Biochemist: The target is a bacterial STAS domain-containing protein, with this sequence: MAFCFLKSLPWSERCLMKPGKNEIKEERVSDLLIWTCKGDVTYQTKPVLEEAYRRQESHPSSKILFNFESEAYFNSEGLKVLIDLMLKAKALNQHVAVSGLSDHFKKIFNMVGITKLAKLYDSFESALEAILGPDWELTRGKDGE

The starting minibinder is: NEDARENRRLLEHAKRNFPDYADQIDAVYDRVADEFGPDGEPDDVLRARLLGYLDVIEPSMRQ

A model of the two together, with the target as the first chain:
Amino acid sequence: MAFCFLKSLPWSERCLMKPGKNEIKEERVSDLLIWTCKGDVTYQTKPVLEEAYRRQESHPSSKILFNFESEAYFNSEGLKVLIDLMLKAKALNQHVAVSGLSDHFKKIFNMVGITKLAKLYDSFESALEAILGPDWELTRGKDGE
Amino acid sequence: NEDARENRRLLEHAKRNFPDYADQIDAVYDRVADEFGPDGEPDDVLRARLLGYLDVIEPSMRQ
């Protein structure tokens, strides 16, 4: 079991009923903080997401993008964790966006009203274009390199 | 006030999208209104409503 924490499991083949490995890759581009989130979003995701948020609290970006994988599953406990982080961001006047959701979860986010806290984009690239402008590839390359 | 209007919009939105759960969603709305009263902090009220509606519709998320 210790070696499971060191291995990359395929996202699409993970055991959803077991503690999953979550990984967040962080990137800052201008005033945008990007979190690319690997894994399903459940209660087990809470410490990883909270640590990511804590790392930026001393110097908050004005914008945050949660970029999920299209196969990511969200259960109710995971959504509660996201809602709490989105409310923390709102309290700091950070503007939250989300990309990478499946059509199913885009509908859930909208129907519950999570869209009052975050703007949804159809893809990571459309989010970057909207947030960083039409030259987003160049802008990202400058700041991300 | 604007917060009250937004809370009613959220209520009606949730009921429109989950009509089989409308009575339970109304119960969440009433419970949160009682808990926080007219002077509740808007984001605390919003949190309570979103979490409450999520709990109600949780069975539909599995489909």

Structural biologist: Every structure and outcome here comes from computational prediction, and none has been confirmed by experiment.

Biochemist: The first trial is Asp43Lys. Is that variant predicted to be the better binder?

Structural biologist: No, predicted worse. Asp43, in the binder's third helix, forms a salt bridge with the target's Lys90 and rests against Leu87. Lysine only grazes the target's Leu87 and Ala91, and the binder's Arg9 ends up near the like-charged target Lys116. Reversing the charge probably forfeits a useful attraction to Lys90.

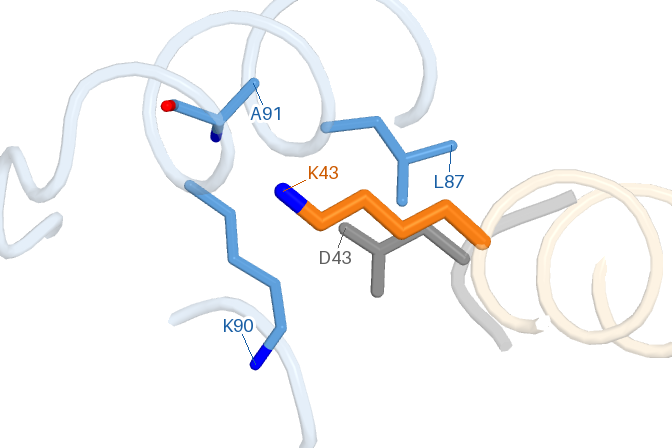
Asp43Lys beside target Leu87, Lys90 and Ala91, with the old side chain gray, the new one orange and target residues blue. Each close-up shows one of several predicted models, with close polar atoms joined by dashes; the text goes by what most predictions agree on, which may be fewer bonds.

Biochemist: Tighter or looser binding after Leu54Gly?

Structural biologist: Much looser, by prediction. Leu54, also in the third helix, nestles against the target's Ser76, Leu79 and Val112. With glycine, no reliable bound arrangement emerges. Removing the side chain presumably leaves a hydrophobic patch unfilled, and glycine also tends to destabilize helices.

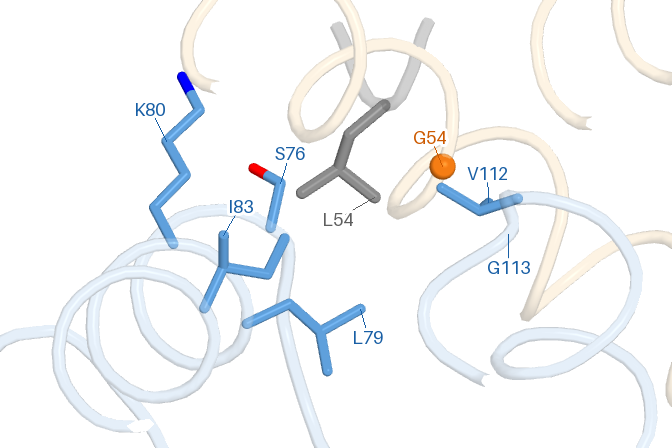
Leu54Gly laid onto the earlier design's pose, with target Ser76, Leu79, Lys80, Ile83, Val112 and Gly113.

Biochemist: How does Arg62Lys compare: better, worse or equivalent?

Structural biologist: Equivalent, as modelled. Position 62 lies in the binder's tail, and either side chain just brushes the target's Tyr73. Binder Glu58 gains a hydrogen bond to target Ser76, without evident benefit. Keeping the positive charge at this peripheral spot seems to change little, and the starting sequence remains the working design.

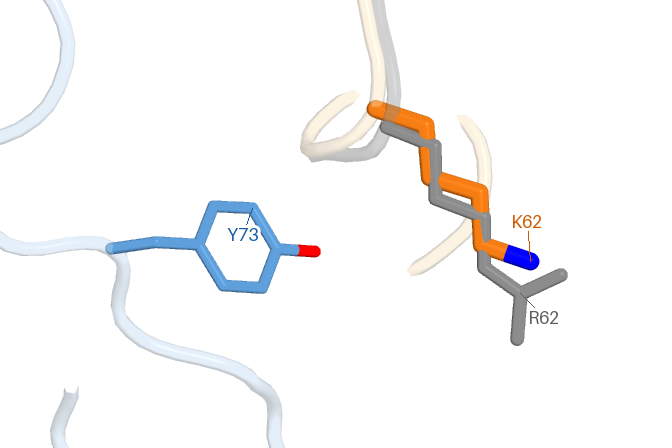
Arg62Lys near target Tyr73.

Biochemist: Is Leu50Asn predicted to improve binding?

Structural biologist: No, predicted worse. Leu50, in the third helix, lies against the target's Ile83, Val112, Gly113 and Leu117. Asparagine loses Leu117 and puts a polar amide in greasy surroundings, a likely cost. Binder Glu6 and His13 also lose their links to the target, and gains elsewhere, including a hydrogen bond from binder Asn7 to target Lys116, do not compensate.

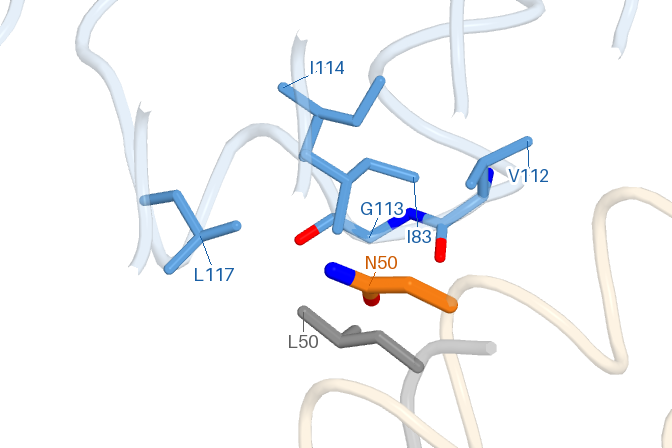
Leu50Asn among target Ile83, Val112, Gly113, Ile114 and Leu117.

Biochemist: Does Tyr53His tighten or loosen binding?

Structural biologist: The prediction is far looser. Tyr53, in the third helix, hardly reaches the target's Val112, whereas histidine presses against it and hydrogen-bonds to its backbone. But the binder shifts: its Glu6 loses the salt bridge to target Lys116, its Arg49 approaches that lysine, and its His13 leaves target Asn110 and Met111. Tyrosine may therefore help maintain the binder's shape or orientation.

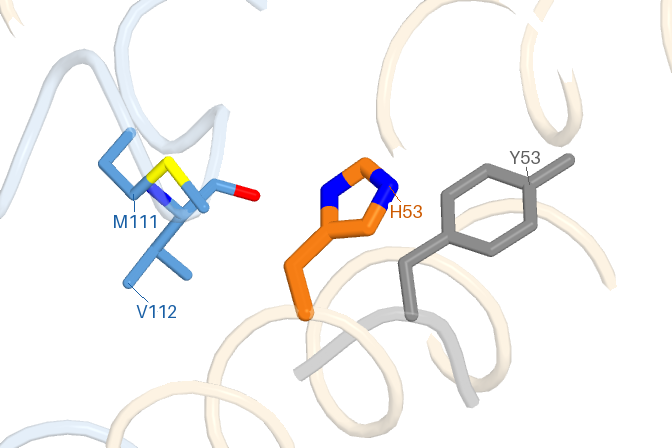
Tyr53His beside target Met111 and Val112.

Biochemist: Evaluate His13Phe: better binder, worse or equivalent?

Structural biologist: A worse binder, computationally. His13, in the first helix, hydrogen-bonds to the backbone of the target's Asn110 and leans on Met111. Phenylalanine touches both, but its ring has no nitrogen to make that bond, which plausibly explains the drop.

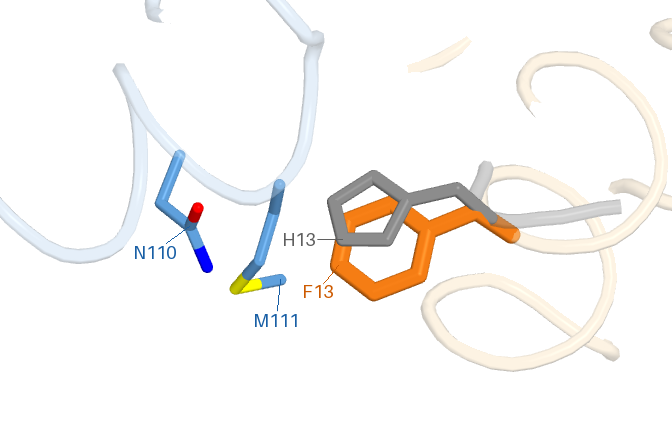
His13Phe beside target Asn110 and Met111.

Biochemist: Is the Leu46Phe variant expected to bind better?

Structural biologist: No, it is expected to bind worse. Leu46, in the third helix, contacts the target's Leu117, and phenylalanine extends to Lys116 as well. Meanwhile binder Glu6 loses its salt bridge with Lys116, and binder Leu50 loses Leu117. The bulky ring appears to displace its neighbours' interactions.

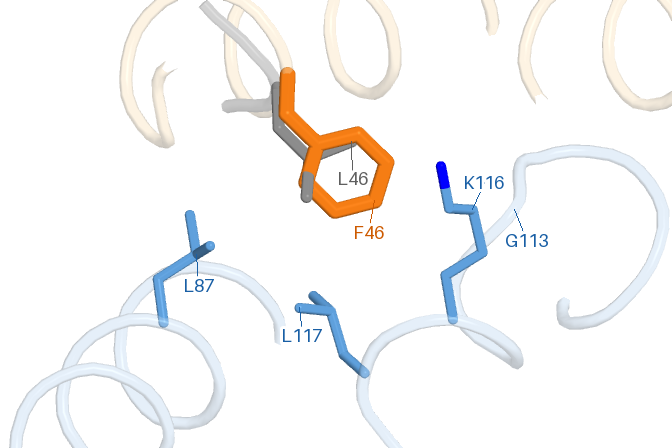
Leu46Phe with target Leu87, Gly113, Lys116 and Leu117.

Biochemist: Tighter or looser after Met61Arg?

Structural biologist: Looser, in the prediction. Met61, late in the third helix, touches the target's Asn75, Leu79 and Ile108, and its backbone hydrogen-bonds to target His104. Arginine finds no stable partner, and binder Leu51 parts from target Ile83. A charged group seems poorly suited to this largely nonpolar spot.

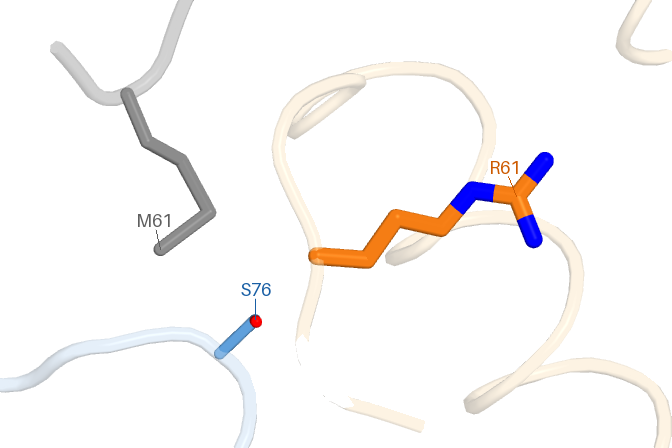
Met61Arg near target Ser76, with the old binder laid onto the new pose.

Biochemist: Where does Asp43Gly fall: better, worse or equivalent?

Structural biologist: Predicted worse. Glycine gives up the contacts with the target's Lys90 and Leu87. Binder Leu46 picks up Leu87, but other contacts slip, including binder Leu50 against target Val112. Since both lysine and glycine fare worse here, the aspartate's salt bridge looks valuable in itself.

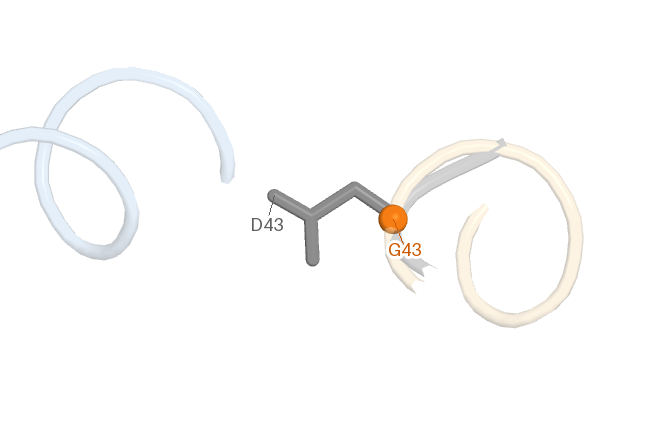
Asp43Gly, with the old binder laid onto the new pose and no target residue close enough to be drawn.

Biochemist: Is Leu50Met predicted to make a better binder?

Structural biologist: No, predicted comparable, so it is not kept. Methionine retains leucine's partners and adds the target's Ile114. Binder Ala14 and Ile57 gain contact with target Met111, while binder His13 loses its hydrogen bond and Ile57 leaves target Val112. Set beside asparagine, this suggests the site needs a hydrophobic side chain but allows some variation in shape.

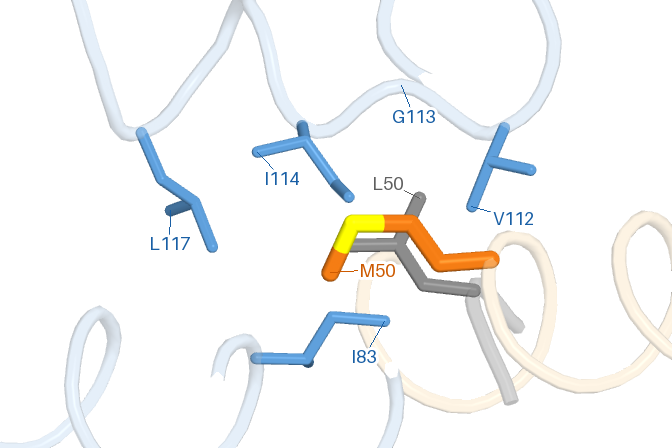
Leu50Met among target Ile83, Val112, Gly113, Ile114 and Leu117.

Biochemist: Is binding tighter or looser with Arg47Leu?

Structural biologist: Far looser, as computed. Arg47, in the third helix, forms a salt bridge with the target's Asp84 and lies along Leu87. With leucine, the binder has no dependable placement on the target. Leucine cannot pair with an aspartate, so the missing charge is a likely cause.

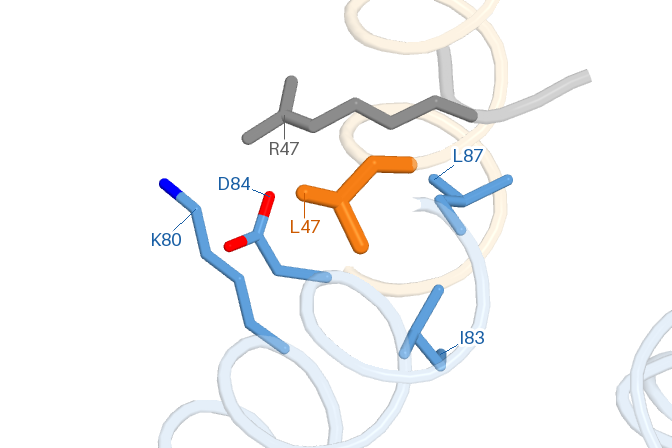
Arg47Leu with target Lys80, Ile83, Asp84 and Leu87.

Biochemist: And Arg47Met: better, worse or equivalent?

Structural biologist: Predicted far worse. Methionine contacts the target's Ile83, Asp84 and Leu87 but makes no salt bridge. Binder Leu50 also loses target Leu117, and binder Leu51 loses Ile83. Methionine offers much of arginine's flexible reach without its charge, which strengthens the inference that the pairing with Asp84 matters.

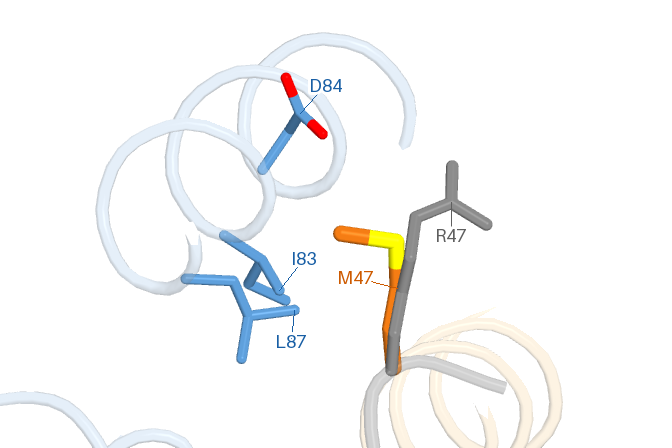
Arg47Met beside target Ile83, Asp84 and Leu87.

Biochemist: Is Met61Leu predicted to be the better binder?

Structural biologist: Yes, predicted better, and it becomes the working design. Leucine keeps the contact with the target's Ile108 but drops those with Asn75 and Leu79, along with the backbone hydrogen bond to His104. Those losses do not explain the improvement. Leucine stays nonpolar, unlike arginine, and being less flexible than methionine, it may settle against Ile108 at lower cost.

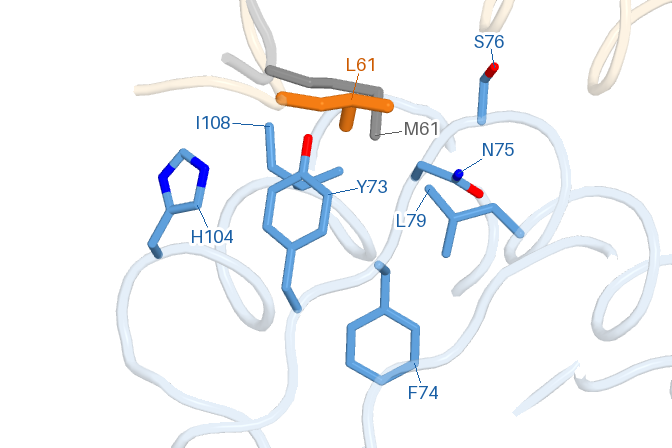
Met61Leu with target Tyr73, Phe74, Asn75, Ser76, Leu79, His104 and Ile108.

Biochemist: With Leu61 in place, tighter or looser after Arg62Leu?

Structural biologist: Looser, by prediction. In this working design Arg62 has no lasting contact with the target, and leucine only skims the target's Tyr73, so the contacts offer little explanation. Given that lysine was tolerated earlier, this tail position may prefer a charged, water-compatible side chain.

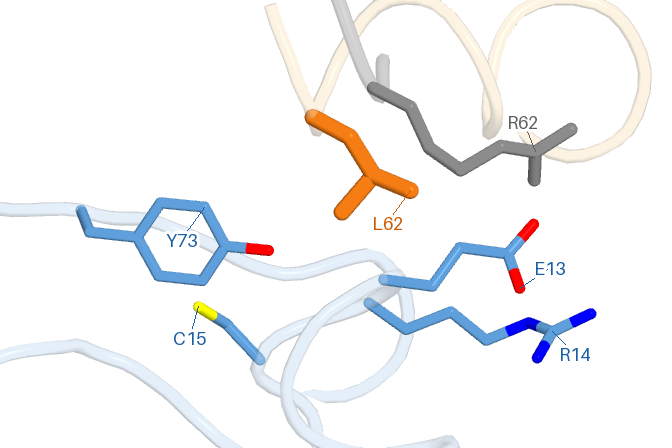
Arg62Leu with target Glu13, Arg14, Cys15 and Tyr73.

Biochemist: Evaluate Ala14Val: better, worse or equivalent?

Structural biologist: A better binder, as modelled, so Val14 joins Leu61 in the working design. Ala14, in the first helix, lightly touches the target's Met111, and valine is in similarly faint contact with both Met111 and Val112. That is a small change to account for the gain. The extra methyl groups may fill space beside this hydrophobic patch or firm up the binder's own packing.

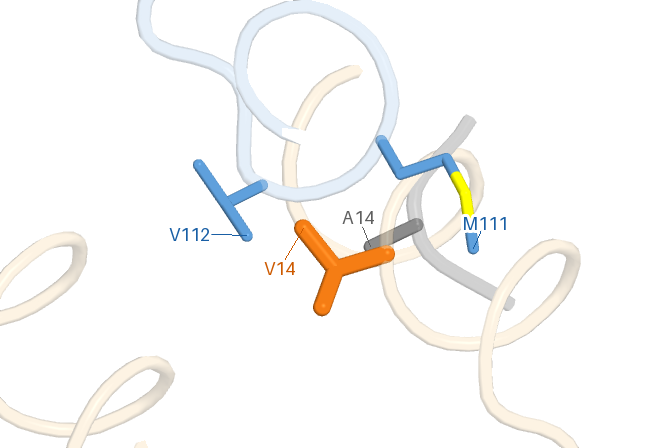
Ala14Val beside target Met111 and Val112.

Biochemist: Is Leu54Phe expected to improve on that?

Structural biologist: No, predicted worse. Leu54 now sits against the target's Leu79 and Val112, and phenylalanine spreads onto Ser76, Lys80 and Ile83 too. Other contacts rearrange: binder Leu46 gains target Leu87 and Lys90, but binder Leu10, Asp43 and Ile57 lose target Lys116, Leu87 and Val112, respectively. With glycine apparently too small and phenylalanine perhaps too bulky, leucine looks well matched to the space.

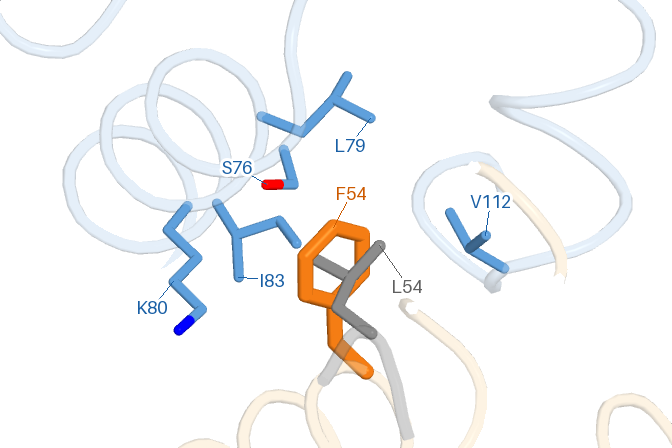
Leu54Phe among target Ser76, Leu79, Lys80, Ile83 and Val112.

Biochemist: Does Gln63Arg make binding tighter or looser?

Structural biologist: Neither, really, in the prediction. Gln63, the binder's terminal residue, makes glancing contact with the target's His104, and arginine holds no consistent contact. The position appears to contribute little, and glutamine stays.

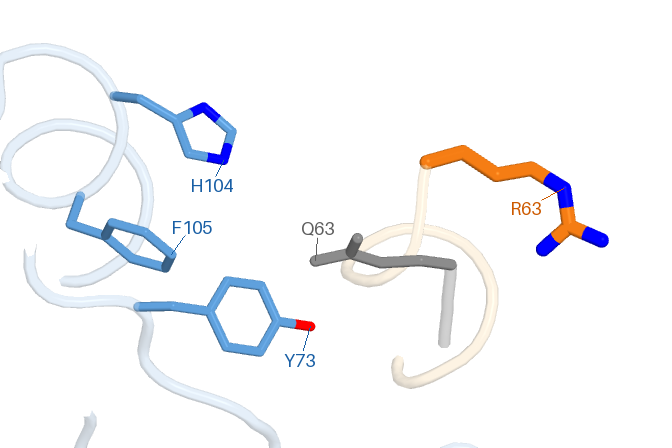
Gln63Arg near target Tyr73, His104 and Phe105.

Biochemist: What about Arg47Leu alongside Val14 and Leu61: better, worse or equivalent?

Structural biologist: Again predicted far worse. Arg47 still pairs with the target's Asp84 and rests on Leu87, and replacing it again leaves no convincing bound structure. The improvements elsewhere do not seem to make that salt bridge dispensable.

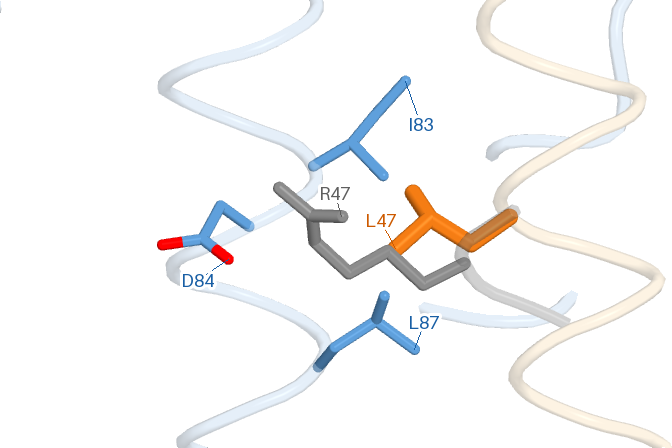
Arg47Leu beside target Ile83, Asp84 and Leu87.

Biochemist: Is Leu50Met predicted to bind better on this working design?

Structural biologist: No, predicted comparable, and leucine stays. Methionine preserves the contacts with the target's Ile83, Gly113 and Leu117 and again adds Ile114. Binder Leu54 gains target Lys80, while binder Asp43 slips off target Leu87. In both settings, the longer reach brings no clear advantage.

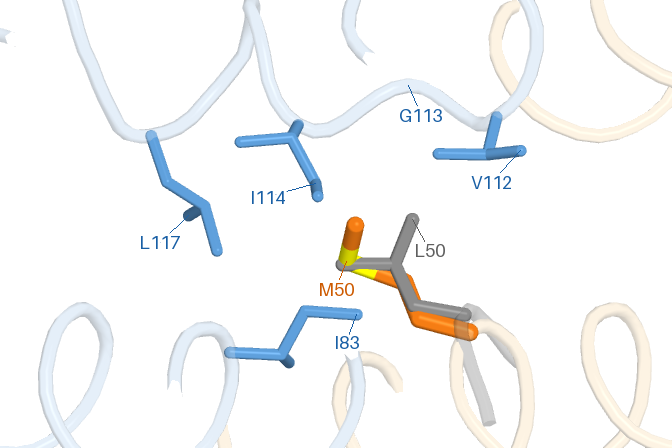
Leu50Met in the design carrying Val14 and Leu61, with target Ile83, Val112, Gly113, Ile114 and Leu117.

Biochemist: Which design comes out best overall?

Structural biologist: The one carrying Met61Leu and Ala14Val. It is predicted to bind far better than the starting design, with a confidently modelled interface. Its sequence is: NEDARENRRLLEHVKRNFPDYADQIDAVYDRVADEFGPDGEPDDVLRARLLGYLDVIEPSLRQ

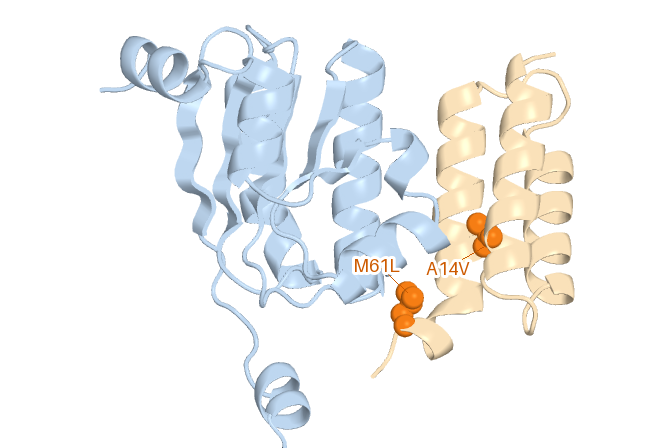
The whole final complex, with the target pale blue, the binder pale orange and the side chains that differ from the start as orange spheres.

Biochemist: So what does this target want from a binder?

Structural biologist: The predictions favor a helix that lays medium-sized hydrophobic side chains across the target's nonpolar surface. That means leucine at binder position 54 against target Leu79 and Val112, leucine or methionine at 50 against Ile83, Gly113 and Leu117, and leucine at 61 against Ile108. Binder Leu51, Ile57 and Phe18 extend this packing, though no trial tests them.

Around that surface, they favor complementary charges, above all binder Arg47 opposite target Asp84, and also binder Asp43 opposite target Lys90. Binder Asp55 and Glu6 pair with target Lys80 and Lys116, though neither is edited. In the first helix, the preference is for His13, with its hydrogen bond to the target's Asn110 backbone, and for valine over alanine at 14, near target Met111 and Val112.

They disfavor removing the charges at binder positions 43 and 47, shrinking 54 to glycine, putting polar or charged groups at 50 or 61, and fitting phenylalanine into 13, 46 or 54. Tyr53 and a positive residue at 62 are best kept despite their scant contact with the target. Touching more of this target is not enough to improve predicted binding, and the favored side chains appear to be those that fit without disturbing their neighbours.